Designing an antibody against a Rieske protein

The target is a Rieske (2Fe-2S) iron-sulfur protein from Bacillota, possibly just one domain of it. The binder is an antibody Fv.

Target sequence: MVDNQKIGEEFVAVADSQSLSEGGFISCLVRKEPVLITRVKEKLYAVSGVCSHAYSELSDGELEGERLYCSLHFACFDVRTGQVLEGPTDKPLKTFEVVESEGRIWIR

Starting design: VH: EVKLVESGEGLVKPGGSLKLSCAASGFTFSEYEMSWVRQTPEKRLDWVAYITDVGKVKYYADTVKGRFTISRDNARNTLYLQMSSLKSEDTAMYYCTRVQIGVKIFYFDVWGTGTTVTVSS VL: DIVMTQSQKFMSTSVGDRVSVTCKASQNIDSAVAWYQQKSGQSPKVVIYSASTRYSGVPDRFTGSGSGTDFTLTISNVQSEDLAEYFCHQFWMIPITFGGGTKLEIK

In silico complex, binder last:
Amino acid sequence: MVDNQKIGEEFVAVADSQSLSEGGFISCLVRKEPVLITRVKEKLYAVSGVCSHAYSELSDGELEGERLYCSLHFACFDVRTGQVLEGPTDKPLKTFEVVESEGRIWIR
Amino acid sequence: EVKLVESGEGLVKPGGSLKLSCAASGFTFSEYEMSWVRQTPEKRLDWVAYITDVGKVKYYADTVKGRFTISRDNARNTLYLQMSSLKSEDTAMYYCTRVQIGVKIFYFDVWGTGTTVTVSS
Amino acid sequence: DIVMTQSQKFMSTSVGDRVSVTCKASQNIDSAVAWYQQKSGQSPKVVIYSASTRYSGVPDRFTGSGSGTDFTLTISNVQSEDLAEYFCHQFWMIPITFGGGTKLEIK
Repeated sequence: MVDNQKIGEEFVAVADSQSLSEGGFISCLVRKEPVLITRVKEKLYAVSGVCSHAYSELSDGELEGERLYCSLHFACFDVRTGQVLEGPTDKPLKTFEVVESEGRIWIR
Repeated sequence: EVKLVESGEGLVKPGGSLKLSCAASGFTFSEYEMSWVRQTPEKRLDWVAYITDVGKVKYYADTVKGRFTISRDNARNTLYLQMSSLKSEDTAMYYCTRVQIGVKIFYFDVWGTGTTVTVSS
Repeated sequence: DIVMTQSQKFMSTSVGDRVSVTCKASQNIDSAVAWYQQKSGQSPKVVIYSASTRYSGVPDRFTGSGSGTDFTLTISNVQSEDLAEYFCHQFWMIPITFGGGTKLEIK
């Protein structure tokens, strides 16, 4: 244990850590916002669950390394930062703070 | 010289199968997304399929989904299109294409010479 | 599917003239358009991408314009080698769709 991280105010628990494997997706609502959570190289990332280009649920897409592909558009994002890598627009995904603590996944 | 050469042309009856190949040269094949585009006898261009440079993510036109499979072998610089359950409307010249893709950018910058698929009873 | 309509199937012009090929999208597609030239017996070649960006090596007489639903490929000072069929495509949504083509004839 290198760091005693405290879960701050406004974090909400969304899932057990065991429910998310490498490259898997969790879709959830956090304060009524759709959120997609994934694990890449053992680290968690959370982005808007809806493509920023036009409505499409990103959980219907596919992850190739850290590249998150939309199912309905030629849109591809860096899942770690929300940055657009390819696509018809340049609007990034909103990102969320996500931590793993005490066997659970927390988002704010 | 950047070059794409298709092969596998054929005359096939409805319901049949055919596999097209595309040999790439003059560029680092594994760094590019690739696509198949076909041109009907009426000269209409129809996009068919797309594959990422790694080869994991694939997209298909609805008219071919479930019947065609795009694949690639990056070690052999080759793109493939496996076609099955062929229909008369699949009759076309099939082009292998290289994709340029980025933010607000998508186009086919290199086209092969094409290979003909004819489906008739 | 987004329909790309090229309402003019054939256009006739003379060397030195200015001609415009139009393409209309069935919905707003911002600038997600490219234009292709296909000469008889050849594969298509891209001339304009992202609605208005000229592909490398394409003469300055080719210009692309438009945004939203209405797009235009303009050829000024038309040359005899511009005899070809011209297609637009959109990449706003899967599937990629092409216009029906406009065949340019030089008198």

The site spans strands bearing Glu62, Glu64 and Tyr69, and loops bearing His53, Phe74 and the stretch from Val84 to Asp90. Binder residues carry H: or L: for the heavy or light chain, target residues have no prefix, and numbering is sequential along each chain. All structures and binding effects here come from computation, and none is measured. Each round is compared with the incumbent, the best design so far.

1. What does L:I94A do to a residue that lies against Leu72, His73 and Phe74 and shares a backbone hydrogen bond with Leu72? Predicted affinity stays about level, and the incumbent stands. Alanine keeps the backbone bond and the Phe74 contact, so the rest of the isoleucine's reach seems to add little.

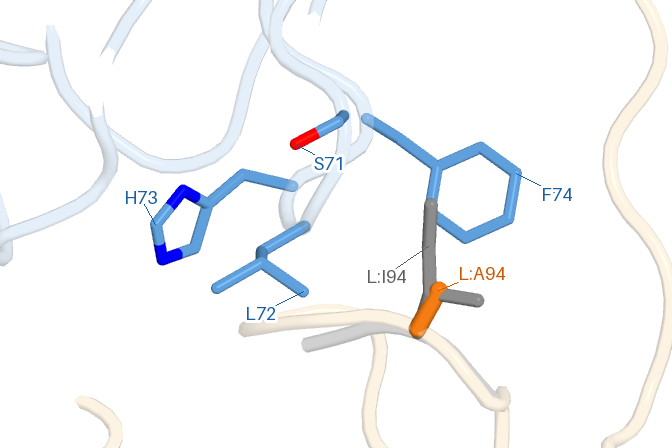
L:I94A near Ser71, Leu72, His73 and Phe74, with the old side chain gray, the new one orange and target residues blue. These views use one predicted model apiece and draw its polar contacts as dashes; the text follows the consensus of the predictions, so the two can differ.

2. H:Tyr50 rests against Phe74, so what happens when H:Y50F removes its hydroxyl? The calculation shows no real preference, and tyrosine stays. Phenylalanine meets Phe74 too, suggesting that the ring supplies what is useful here.

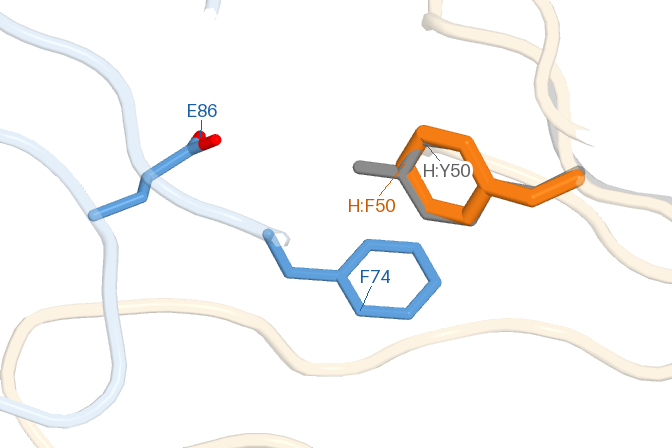
H:Y50F beside Phe74 and Glu86.

3. H:Glu33 sits close to the similarly charged Glu86; what follows from H:E33R? The substitution is predicted to stabilize the complex and enters the incumbent. Arginine forms a salt bridge with Glu86 and a hydrogen bond to Tyr69, while H:Asp53 gains a salt bridge with Arg67. Turning repulsion into attraction probably outweighs placing the new positive charge near Arg67.

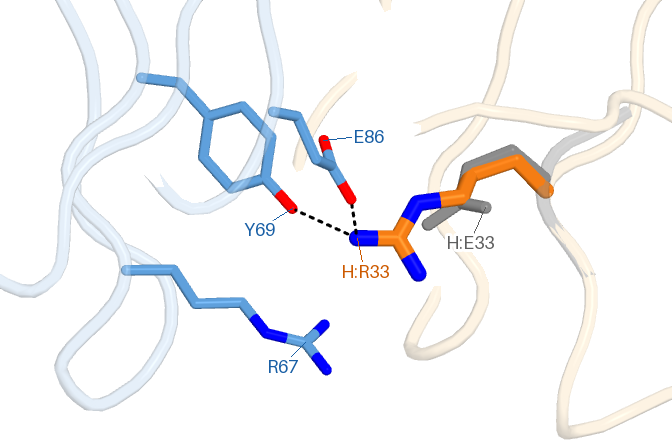
H:E33R among Arg67, Tyr69 and Glu86.

4. How does H:R33Y, at the residue bonded to Glu86 and Tyr69, fare alongside H:V54H, at a valine touching Glu64? Predicted binding is weaker, and neither is kept. H:Tyr33 hydrogen-bonds to both partners but cannot form a salt bridge, and H:His54 still touches Glu64. Elsewhere, H:Val57 loses Glu64 and H:Tyr59 loses Phe74. The missing charge is a plausible cause, though the substitutions are not separated.

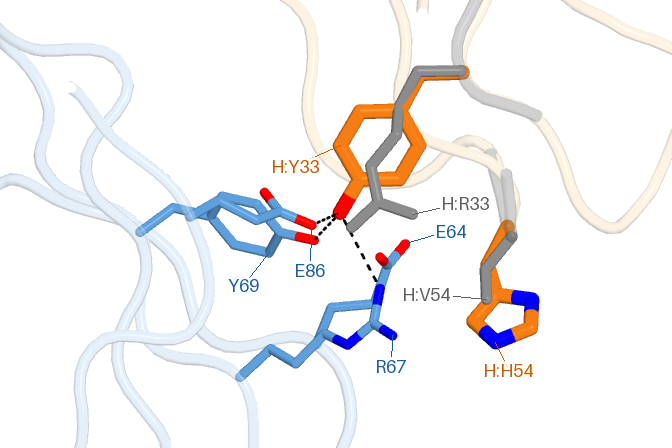
H:R33Y and H:V54H with Glu64, Arg67, Tyr69 and Glu86.

5. H:Lys56 contacts Glu64 and hydrogen-bonds to the Leu63 backbone, while L:Ile94 lines Leu72, His73 and Phe74. What comes of pairing H:K56N with L:I94Y? The pair is disfavored by the calculation and dropped. Asparagine holds on to Glu64 but loses the Leu63 bond, and tyrosine trades His73 for Ser71. H:Val57 also parts from Glu62, and H:Tyr59 from Phe74. Either losing a positive charge beside an acidic strand or adding bulk at the loop could be responsible.

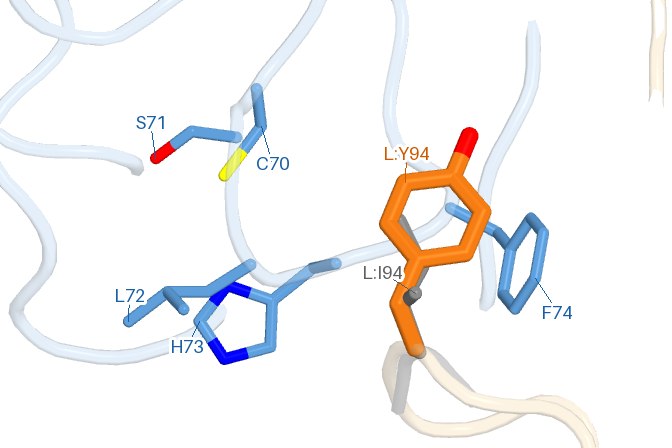
L:I94Y along the target stretch from Cys70 to Phe74.

6. L:Phe91 leans on Pro88; what is the effect of enlarging its ring with L:F91W? Predicted affinity rises, and tryptophan is carried forward. It keeps Pro88 and also reaches Gly87 and Phe74. The broader ring probably covers more of this largely nonpolar surface.

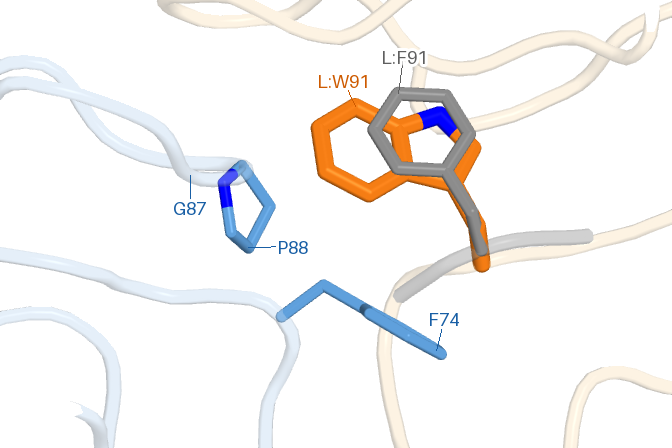
L:F91W with Phe74, Gly87 and Pro88.

7. H:Lys104 lies along Thr89 and Asp90, with a backbone hydrogen bond to Gly87. How does H:K104T compare? Predicted binding is much the same, so lysine remains. Threonine keeps the Gly87 bond and Thr89 but loses Asp90, while L:Trp92 picks up Thr89. Contact with Asp90 from this position appears dispensable.

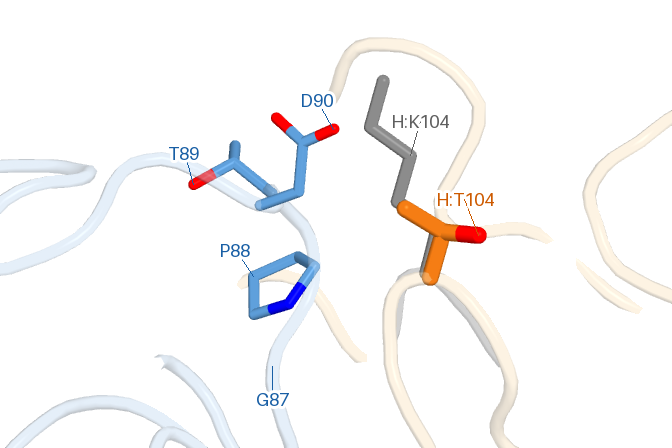
H:K104T beside Gly87, Pro88, Thr89 and Asp90.

8. And what of H:K104N, at that same lysine beside Thr89 and Asp90? It is expected neither to help nor to hurt, and the incumbent holds. Asparagine retains only the backbone bond to Gly87. Both replacements suggest that this position works mainly through its main chain.

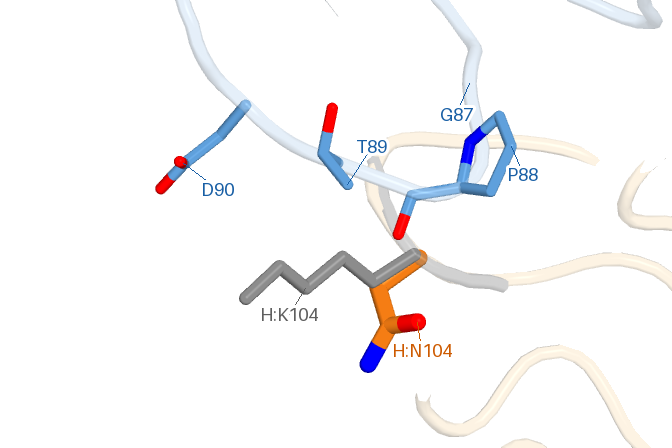
H:K104N beside Gly87, Pro88, Thr89 and Asp90.

9. What happens when H:R33W puts a large aromatic ring in place of the arginine bonded to Glu86 and Tyr69? Predicted affinity falls sharply, and arginine stays. Tryptophan rests on Tyr69 and makes neither bond. The salt bridge from H:Asp53 to Arg67 disappears, as do the contacts of H:Lys56 with Glu62 and H:Tyr59 with Phe74. Bulk without a partner for Glu86 probably unsettles this polar network.

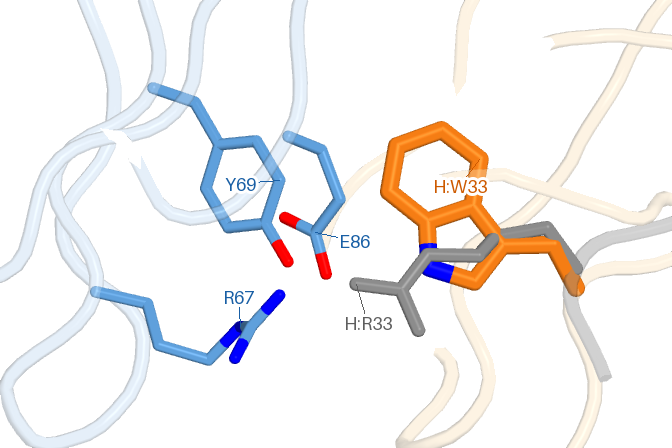
H:R33W among Arg67, Tyr69 and Glu86.

10. L:Asp30 only grazes Pro88, so what does L:D30Y bring? Predicted affinity hardly moves, and the substitution is left behind. Tyrosine finds no lasting contact with the target, probably because it sits at the rim of the interface. H:Lys104 gains a salt bridge with Asp90 and L:Trp92 touches Thr89, without evident benefit.

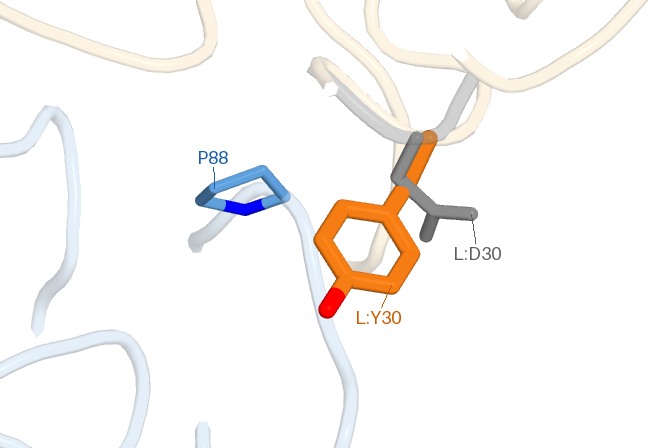
L:D30Y shown with Pro88.

11. H:Val54 touches Glu64, and H:Val103 touches Val84 and Asp90. What results from lengthening both with H:V54L and H:V103I? The calculation rates the pair about even with the incumbent, which stands. Each new side chain keeps the same partners. H:Lys104 gains the Asp90 salt bridge, but H:Val57 loses a backbone hydrogen bond to Glu64, so small effects may cancel.

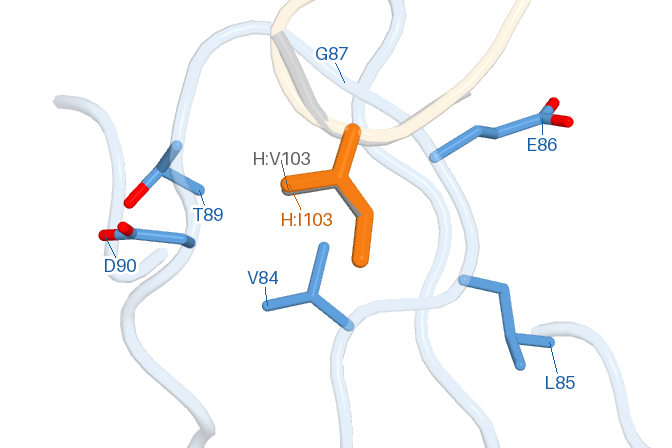
H:V103I near Val84, Leu85, Glu86, Gly87, Thr89 and Asp90.

12. H:Phe106 sits against Phe74; how does the interface respond to H:F106D? The substitution is predicted to destabilize the complex severely and is discarded. Aspartate leaves Phe74 and lies against the likewise negative Glu86. H:Gly102 loses its backbone bond to Gly87, H:Val103 loses Val84 and H:Lys56 loses Glu62. New contacts, including a hydrogen bond from H:Tyr50 to Glu86, do not compensate. Exchanging aromatic contact for charge repulsion is the likely cost.

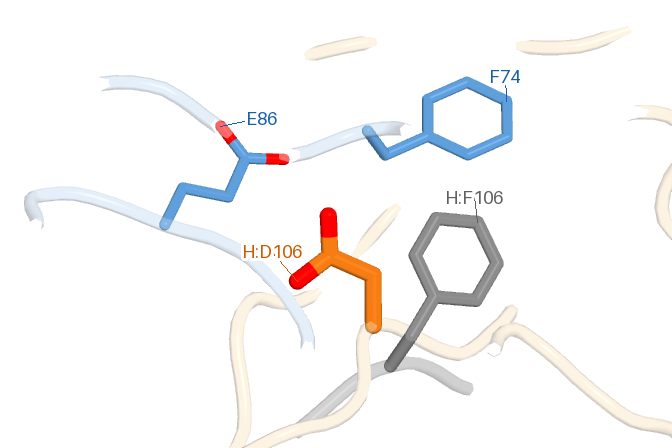
H:F106D with Phe74 and Glu86.

13. H:Val57 nestles among Glu62, Glu64 and Tyr69, and H:Gly102 bonds to the Gly87 backbone. What do H:V57S and H:G102S do together? They are expected to hurt, and both are set aside. H:Ser102 preserves the backbone bond. H:Ser57 adds a hydrogen bond to Glu64 but gives up valine's close fit against all three neighbors. That lost fit may explain the result, though a cost from replacing the flexible glycine cannot be excluded.

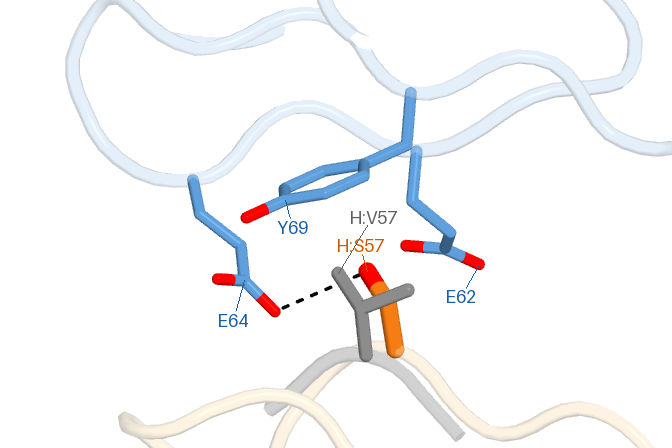
H:V57S beside Glu62, Glu64 and Tyr69.

14. What if H:V103I, at the valine touching Val84 and Asp90, is joined by L:W92T, at a tryptophan resting on His53 and Pro88? Predicted binding is stronger, and both enter the incumbent. Isoleucine keeps the same partners, while threonine gives up Pro88 and hydrogen-bonds to His53 through its backbone and side chain. H:Lys104 gains the Asp90 salt bridge, and L:Trp91 loses Phe74. Since H:V103I and that salt bridge also appear in the neutral round 11, the His53 bonds are a tempting explanation, but neither substitution is tested alone.

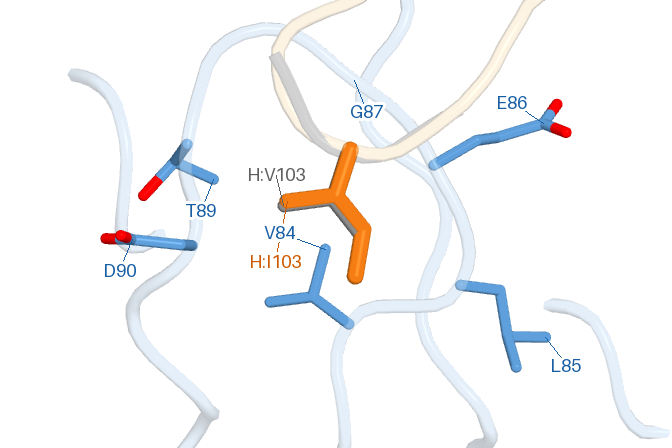
H:V103I near Val84, Leu85, Glu86, Gly87, Thr89 and Asp90.

15. How does H:V57Y fare in the spot where valine meets Glu62, Glu64 and Tyr69? It is strongly disfavored by the calculation, so valine stays. Tyrosine keeps Glu62, Tyr69 and the backbone bond to Glu64, though it no longer nestles against Glu64. H:Thr52 adds contact with Glu64, and H:Tyr59 and L:Met93 reach His73. These contacts do not explain so large a drop; the ring may simply be too bulky.

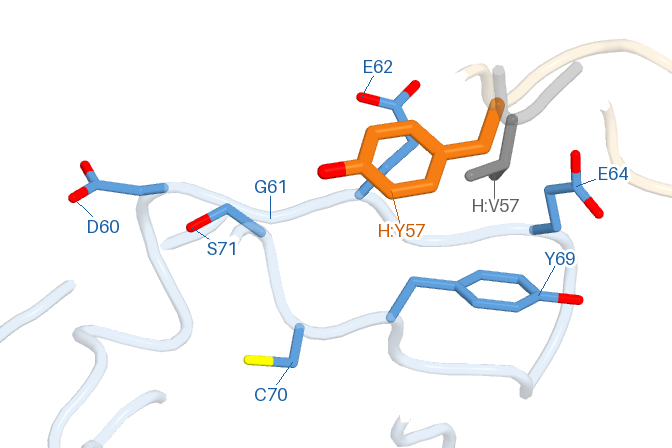
H:V57Y with Asp60, Gly61, Glu62, Glu64, Tyr69, Cys70 and Ser71.

The best design overall comes from round 14 and carries H:E33R, H:V103I, L:F91W and L:W92T. Its predicted binding is far stronger than that of the starting design, and its interface is modelled with confidence.

Final design: VH: EVKLVESGEGLVKPGGSLKLSCAASGFTFSEYRMSWVRQTPEKRLDWVAYITDVGKVKYYADTVKGRFTISRDNARNTLYLQMSSLKSEDTAMYYCTRVQIGIKIFYFDVWGTGTTVTVSS VL: DIVMTQSQKFMSTSVGDRVSVTCKASQNIDSAVAWYQQKSGQSPKVVIYSASTRYSGVPDRFTGSGSGTDFTLTISNVQSEDLAEYFCHQWTMIPITFGGGTKLEIK

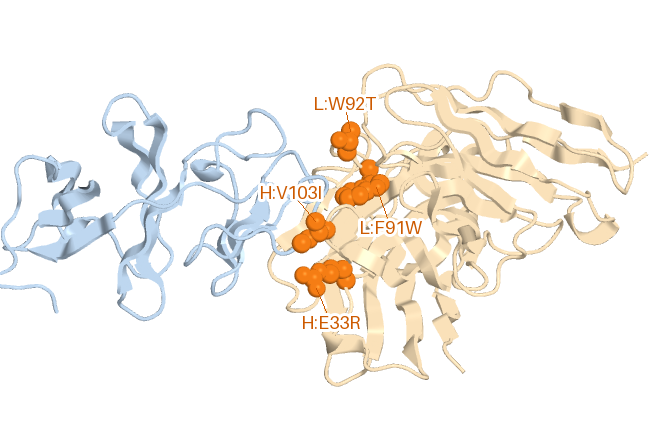
The whole final complex, with the target pale blue, the binder pale orange and side chains that differ from the start as orange spheres.

So what does this target want? The predictions favor a positive side chain at H:33 that pairs with Glu86 and hydrogen-bonds to Tyr69. They favor nonpolar cover for Phe74, especially from H:Phe106, with H:Tyr50, H:Tyr59, L:Ile94 and L:Ile96 around it, and a broad ring at L:91 over Gly87 and Pro88. Compact valine suits H:57 against the acidic strand. More tentatively, they favor lysine at H:56, and a small hydrogen-bonding residue at L:92 facing His53 together with isoleucine at H:103.

Backbone bonds from H:102 and H:104 to Gly87 and from L:94 to Leu72 persist in the final model, while the side chains at H:104, L:94 and L:30 show some latitude. The predictions argue against negative charge near Glu86, whether at H:33 or H:106, and against large aromatic rings at H:33 or H:57.